Substitutions in an antibody Fv against a Bacillota PLAT domain-containing protein

The target is a PLAT domain-containing protein from Bacillota, possibly one domain of it: MSAILPQINDQFYFIDKLVVIVKVFLNFQLAKVRYILSVETFIVDINVLKLDADYSSSISIKLLGVEGS

The starting antibody Fv, numbered sequentially along each chain, is: VH: QVQLVQSGGEVKKPGASVKVSCKASGYTFTDYFFSWVRQAPGQGLEWMGWIFSDPGYKKYAQKVQGRVSMTIDTHTSTANMELRSLRSDDTAVYYCAKSIDREDDYYYSDVMKVWGQGTTVTVSS VL: DVVMTQSPLSLPVTLGQPASISCRSSQSLPELIAYISRSWFQQRPGQSPRRLIYKVSNLDSGVPDRFSGSGSGTDFTLKISRVEAEDVGVYYCMQVVPGSITFGGGTKVEIK

A model of the two together, with the target as the first chain:
Amino acid sequence: MSAILPQINDQFYFIDKLVVIVKVFLNFQLAKVRYILSVETFIVDINVLKLDADYSSSISIKLLGVEGS
Amino acid sequence: QVQLVQSGGEVKKPGASVKVSCKASGYTFTDYFFSWVRQAPGQGLEWMGWIFSDPGYKKYAQKVQGRVSMTIDTHTSTANMELRSLRSDDTAVYYCAKSIDREDDYYYSDVMKVWGQGTTVTVSS
Amino acid sequence: DVVMTQSPLSLPVTLGQPASISCRSSQSLPELIAYISRSWFQQRPGQSPRRLIYKVSNLDSGVPDRFSGSGSGTDFTLKISRVEAEDVGVYYCMQVVPGSITFGGGTKVEIK
Repeated sequence: MSAILPQINDQFYFIDKLVVIVKVFLNFQLAKVRYILSVETFIVDINVLKLDADYSSSISIKLLGVEGS
Repeated sequence: QVQLVQSGGEVKKPGASVKVSCKASGYTFTDYFFSWVRQAPGQGLEWMGWIFSDPGYKKYAQKVQGRVSMTIDTHTSTANMELRSLRSDDTAVYYCAKSIDREDDYYYSDVMKVWGQGTTVTVSS
Repeated sequence: DVVMTQSPLSLPVTLGQPASISCRSSQSLPELIAYISRSWFQQRPGQSPRRLIYKVSNLDSGVPDRFSGSGSGTDFTLKISRVEAEDVGVYYCMQVVPGSITFGGGTKVEIK
């Protein structure tokens, strides 16, 4: 279990972008979040929220047009 | 005030499928869970699964995994549970139950506040 | 798998006397998770279950104050200070373990 216990208005990274916590469904390990400056909300698994950006899904690899193996 | 009305009772043969519906009326919320619980004659309550209103987060109890499907039609506020490959030990009263959204619940811990009237499913040859 | 053990299974009680029902979870949970995850339900004869208590000790609206809940660690308890005839039925404890729900086996309360 992650040591993170998200609270309303906390900021975390969802993959490579910051989101703000809007609502927490702790019994089901879900959170409602929004990107900074957006009003649109969406639901995520709390366990995918991080304190640091995650670029390991290789968005930069696709942007460069190079696939490393 | 939220009320849940379930579809009527059914008699099925082994190997068939059954679909139980559960319609919510009254105040509706955007973030809610439907849970399904069954109770065999003379037995206790057995949780079958839950489904969240938006984009279909769900979890099924291991005992029924592979035979059960749960959906929500958010336009009609109706939850559906289908149980396939019925066996005689699936004979039970099937309940739906819905959470409510509580502003005073910081970590939204509400489960199964509102219950339907139950749907009797009898599986016999 | 989490097991919820209720005791007693059958509880005959004299009208006006107290009753106590206990529930033990086979899984230890962090204090906050244990607190928010535990509820008590009542099922009167011929009726759907009704939630009595959520978050271990909070009465649902419309539930008489003769009902109370408490608990710590793996154990939690439902008490009825003075049993009334309308309290006849089966009582179930329940715990949400992240993503799953488990009921206790039930306690049948009846007037002797």

Every structure and binding outcome here comes from prediction, not from measurement.

The first mutant combines heavy-chain H:D31→R and H:Y107→R, and it is far inferior by the score. In the parent sequence, H:D31 in CDR-H1 forms salt bridges with the target's K23 and K32 (target residues carry no prefix). H:Y107 in CDR-H3 lies against L5, V24 and L26. The mutant has no reliable predicted pose. Positive charge plausibly suits neither the lysines nor the hydrophobic patch, though the two effects cannot be separated.

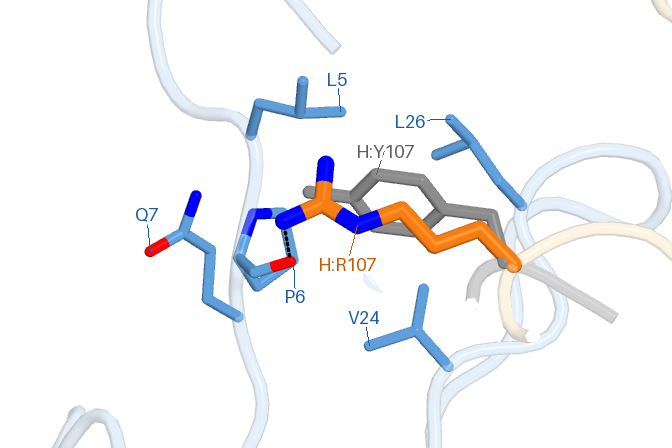
H:Y107→R near L5, V24 and L26, with the old side chain gray, the new one orange and target residues blue. These views use one predicted model apiece and draw its polar contacts as dashes; the discussion ignores those that don't recur across predictions.

Pairing H:S109→T with H:V111→M in CDR-H3 leaves the score essentially level. The threonine touches F28 but lacks the serine's backbone hydrogen bond to N27, while the methionine meets F28 as valine did. The pose shifts, and contacts gained and lost elsewhere seem to cancel. The parent sequence stays.

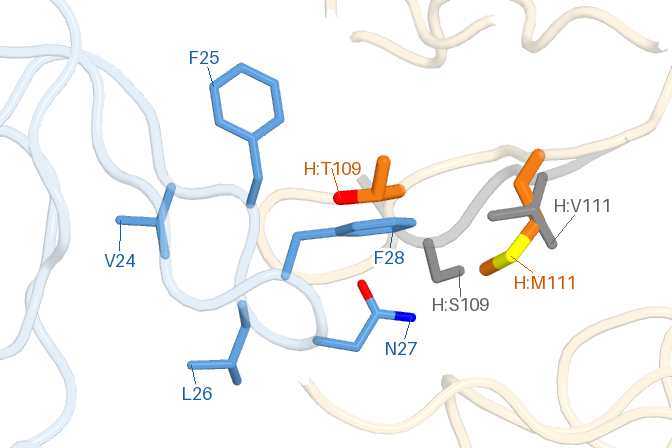
H:S109→T and H:V111→M near N27 and F28, with the old binder overlaid on the new pose.

H:Y107→L with light-chain L:V96→T also scores on a par with the parent sequence and is not kept. Leucine still covers L5 and V24 but gives up L26 and the hydrogen bonds of H:Y107. Compensation may come from neighboring H:Y106, which now bonds to the backbone of P6 and Q7, and from the CDR-L3 threonine, which adds a hydrogen bond to N27.

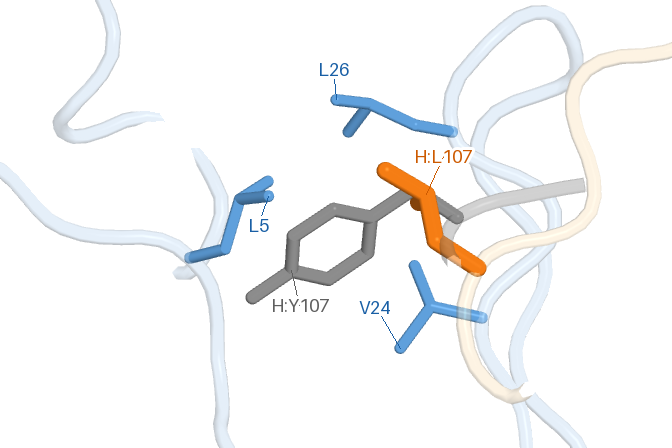
H:Y107→L beside L5, V24 and L26, with the old binder overlaid on the new pose.

The score is similarly unmoved by H:S109→L with L:I36→A. Leucine keeps the backbone bond to N27 and adds contact with F25 and F28. The smaller alanine in CDR-L1 loses L26 and its own backbone bond to N27. Hydrophobic contact seems merely to move from one place to another, and neither substitution is retained.

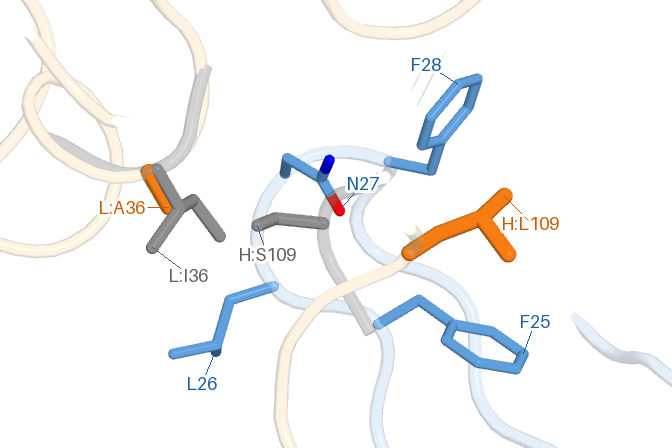
L:I36→A and H:S109→L along F25 to F28, with the old binder overlaid on the new pose.

L:I101→F, made alone, is superior by the score. The isoleucine in CDR-L3 has no consistent contact with the target, whereas phenylalanine reaches F28, and H:W50 picks up L30 as well. The longer, flat side chain probably helps enclose F28, which already meets H:F33, H:W50 and H:V111. This mutant becomes the parent sequence.

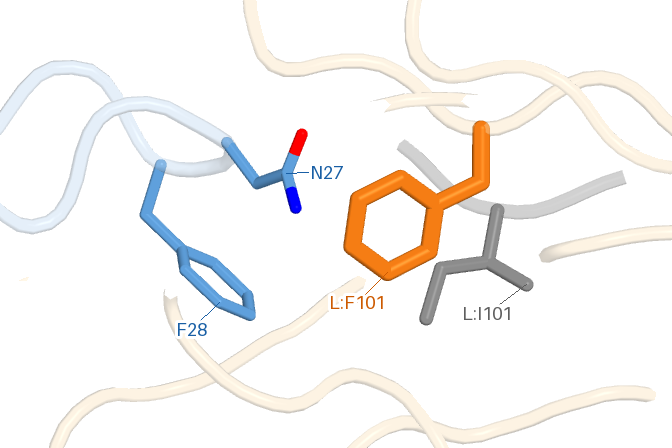
L:I101→F beside N27 and F28.

With H:F33→Y and L:V96→L, the mutant is inferior by a wide margin. In the parent sequence, H:F33 in CDR-H1 touches F25, F28 and L30, and L:V96 rests against N27. No dependable pose emerges for the mutant. A hydroxyl may be costly among three hydrophobic side chains, or leucine may crowd N27.

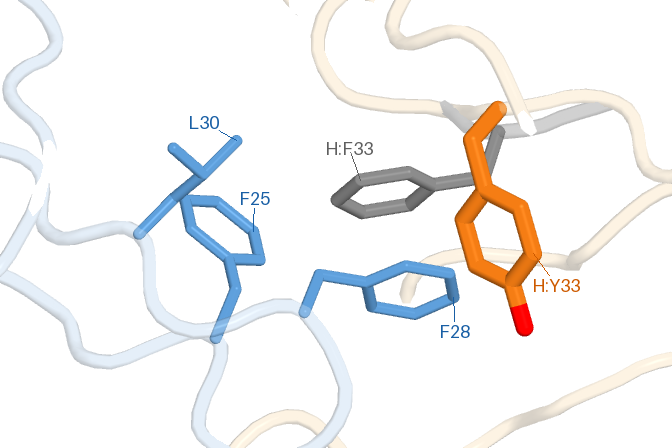
H:F33→Y near F25, F28 and L30, overlaid on the earlier pose.

H:F52→W together with H:Y108→G proves inferior by the score. In CDR-H2, tryptophan keeps I43 but exchanges L30 for F25. In CDR-H3, glycine bonds to the V24 backbone in place of the earlier bond to K23, and adjacent H:Y107 loses hold of P6. The larger ring may fit less well, or glycine may loosen the loop.

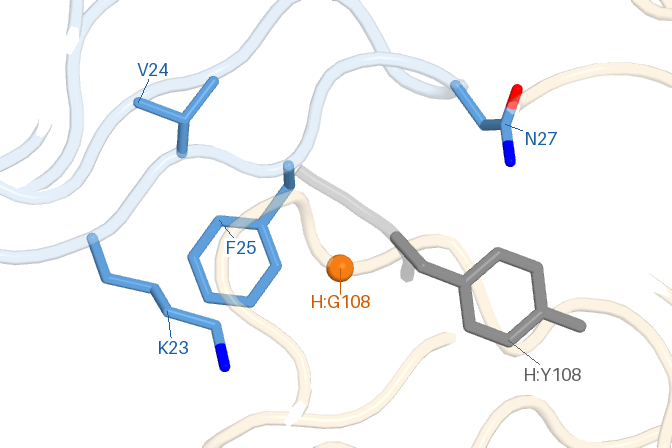
H:Y108→G near K23, V24 and F25.

The combination of H:Y57→L and H:S109→D is inferior too. Leucine in CDR-H2 still contacts L30 and I43, without the tyrosine's hydrogen bond to the I43 backbone. In this parent sequence H:S109 lies against F25 and F28 and bonds to N27, but aspartate only grazes N27. A charge beside two aromatic rings is a likely liability, since it is costly to strip of water.

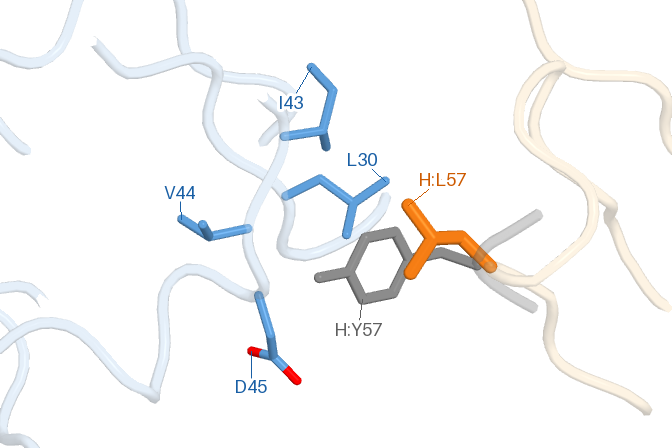
H:Y57→L near L30, I43 and V44.

Introducing H:F33→W and H:Y57→W gives a much inferior score. The original rings both touch L30, with H:F33 also meeting F25 and F28, and H:Y57 meeting I43. The mutant cannot be placed with confidence, so crowding by two bulky indoles is only a guess.

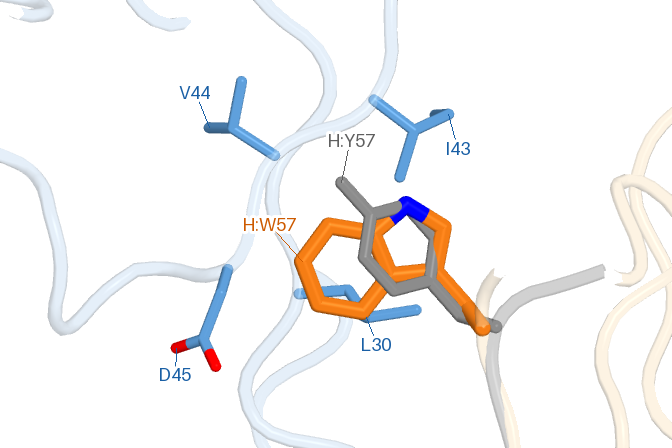
H:Y57→W near L30, I43 and V44, overlaid on the earlier pose.

H:S109→R plus L:F101→L is far inferior by the score, again without a trustworthy pose. Both original residues contact F28. Arginine brings bulk and charge to a site that has tolerated uncharged threonine and leucine, while L:F101→L removes the ring that helped earlier. Either could disrupt the fit around F28.

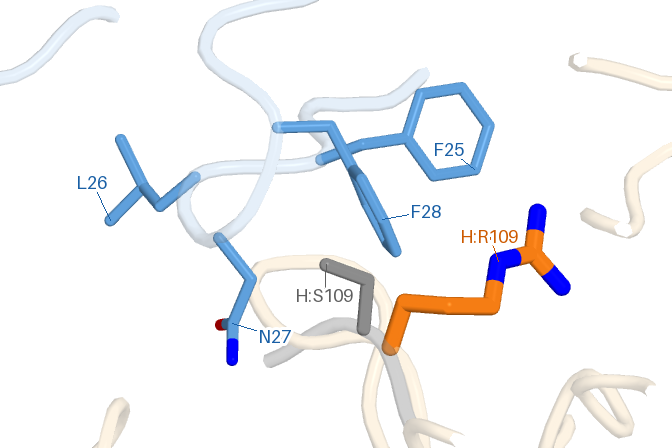
H:S109→R near F25, N27 and F28.

A sharply inferior score follows from H:F52→V and L:F101→Y. The prediction settles on no convincing complex. Valine may be too short to span L30 and I43 as H:F52 does, and tyrosine brings a polar hydroxyl to the ring that meets F28. The parent sequence keeps both phenylalanines.

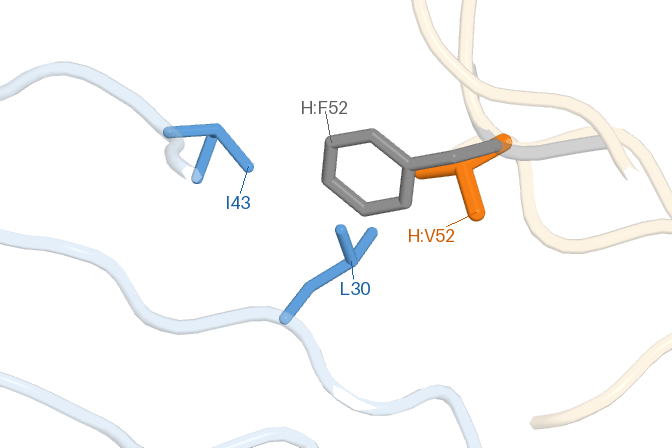
H:F52→V near L30 and I43, overlaid on the earlier pose.

The mutant carrying H:Y57→F and L:G99→S is superior by the score. Phenylalanine stays against L30 and I43 without the hydrogen bond to I43, so that bond appears dispensable. In CDR-L3, glycine only brushed N27 and Q29, whereas serine sits against F28 and Q29. That added contact may explain the gain, though neither substitution is tested alone. Both enter the parent sequence.

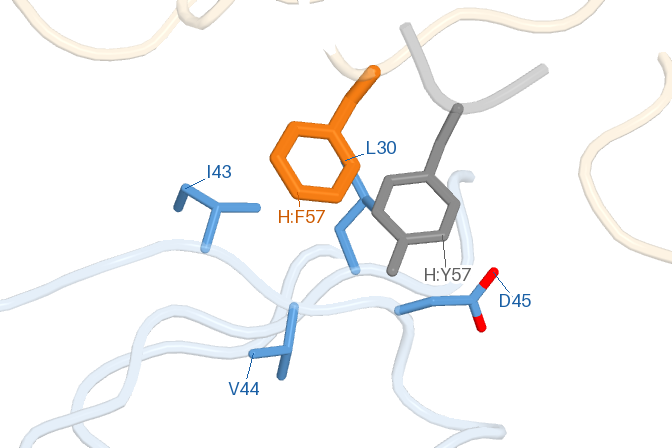
H:Y57→F near L30, I43 and V44.

H:F33→W with L:S37→Y comes out far inferior. Tryptophan still reaches F25, F28 and L30, and the CDR-L1 tyrosine makes fuller contact with N27 than serine did. Around them, however, H:W50 loses L30, H:F52 loses F25 and L:I36 loses its bond to N27. The larger side chains may keep their own contacts at their neighbors' expense.

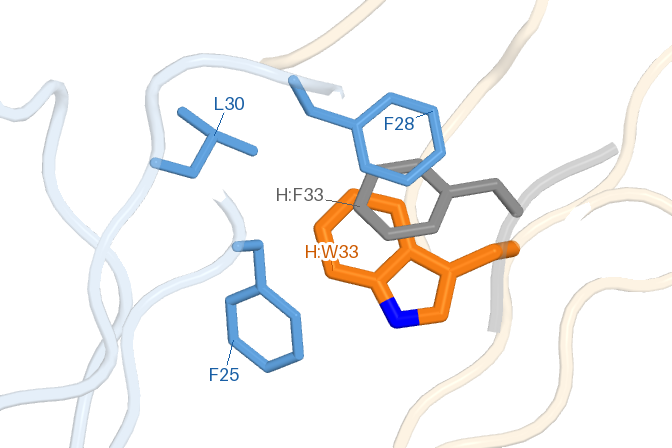
H:F33→W among F25, F28 and L30.

By the score, H:D31→S with H:Y107→L is greatly inferior. Serine gives up the salt bridge to K32 and the contact with F25. Leucine retains V24 and L26 but loses L5 and P6, including hydrogen bonds to their backbone. Because H:Y107→L was tolerated earlier, suspicion falls on losing the aspartate, although the parent sequence and accompanying substitution differed then.

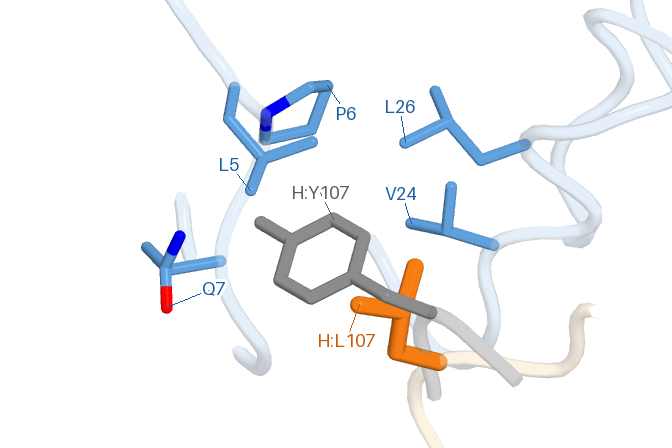
H:Y107→L near L5, P6, V24 and L26.

H:Y106→F and L:P98→G yield a superior score. In the parent sequence, H:Y106 in CDR-H3 contacts only I8. Phenylalanine lies against P6 to I8 and I21 to V24, and forms a backbone-to-backbone hydrogen bond with V24. Without the hydroxyl, the ring can probably settle into this largely hydrophobic patch. The CDR-L3 glycine skims Q29 just as proline did, but could contribute through loop flexibility. Both substitutions are carried forward.

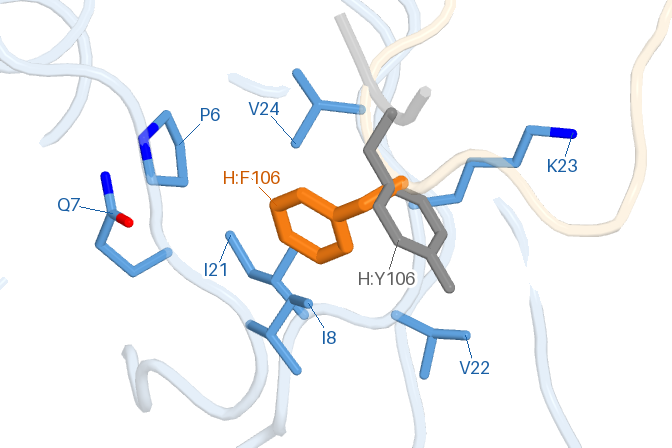
H:Y106→F against P6 to I8 and I21 to V24.

H:F29→S with L:L32→F makes no real difference to the score. Neither residue at the CDR-H1 position has lasting contact with the target. The CDR-L1 phenylalanine keeps L5 and adds L26, while H:F57 loses V44. This edge seems to have room for a ring without clearly rewarding one, and the parent sequence stands.

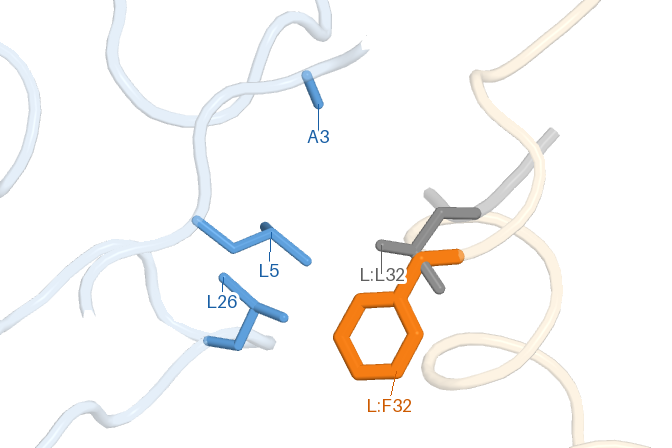
L:L32→F near A3, L5 and L26.

For H:D105→Y with L:V96→F, the score is far inferior. The CDR-H3 aspartate only just reaches K23, and tyrosine makes no regular contact. L:F96 adds F28 and a backbone bond to N27, but H:F106 loses V22 and its bond to V24, and H:Y108 loses K23. The light-chain gains may come at the cost of seating CDR-H3, and removing an acid near K23 could also hurt.

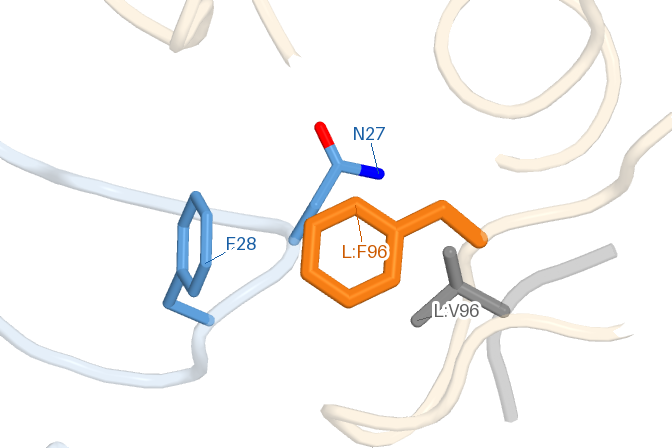
L:V96→F beside N27 and F28.

H:F33→V and H:W50→I produce a mutant that is much inferior by the score. Valine loses F25 and L30 and scarcely reaches F28, while isoleucine in CDR-H2 keeps F28 but loses L30. Shrinking both aromatic residues probably leaves this hydrophobic cluster poorly covered, and new contacts with K32 do not make up for it.

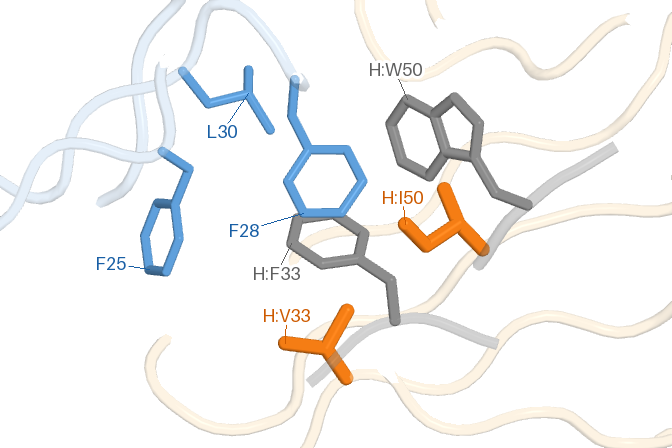
H:F33→V and H:W50→I near F25, F28 and L30.

The best design overall carries H:Y57→F, H:Y106→F, L:P98→G, L:G99→S and L:I101→F. It is far superior to the start by the score, with a moderately confident predicted interface.

Its sequence is: VH: QVQLVQSGGEVKKPGASVKVSCKASGYTFTDYFFSWVRQAPGQGLEWMGWIFSDPGFKKYAQKVQGRVSMTIDTHTSTANMELRSLRSDDTAVYYCAKSIDREDDFYYSDVMKVWGQGTTVTVSS VL: DVVMTQSPLSLPVTLGQPASISCRSSQSLPELIAYISRSWFQQRPGQSPRRLIYKVSNLDSGVPDRFSGSGSGTDFTLKISRVEAEDVGVYYCMQVVGSSFTFGGGTKVEIK

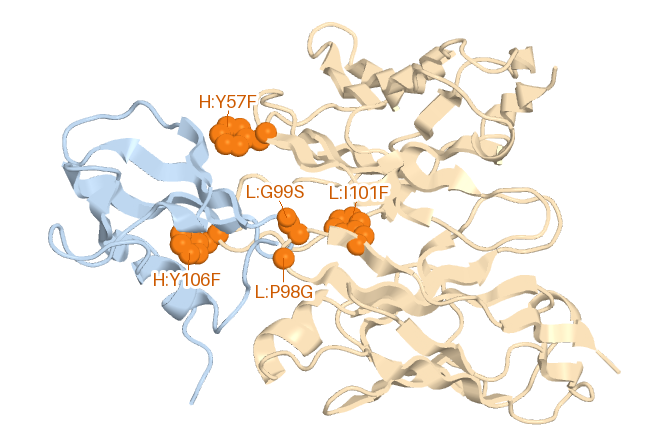
The whole final complex, with the target pale blue, the binder pale orange and side chains that differ from the start as orange spheres.

Against this target, the predictions favor aromatic cover for F25, F28, L30 and I43, supplied by phenylalanines at H:33, H:52 and H:57 and tryptophan at H:50. Phenylalanine at L:101, meeting F28, is the one substitution shown to help on its own, and a small serine at L:99 suits F28 and Q29. In CDR-H3, the predictions favor phenylalanine at H:106 between I8 and the I21 to V24 strand, with H:Y107 over L5, V24 and L26, and H:Y108 pairing with the backbone of V24 and L26. The lysines K23 and K32 are best met by acids, as H:D31 and H:D101 provide.

The predictions disfavor losing the acid at H:31, placing a charge at H:109, enlarging L:96, and resizing H:F33 or H:F52 in either direction. Adding a hydroxyl to H:F33 or L:F101 also accompanies large losses. These warnings all come from paired substitutions and so remain inferences. Together they suggest preserving a close fit around the target's hydrophobic residues, because extra contacts help little when they displace existing ones.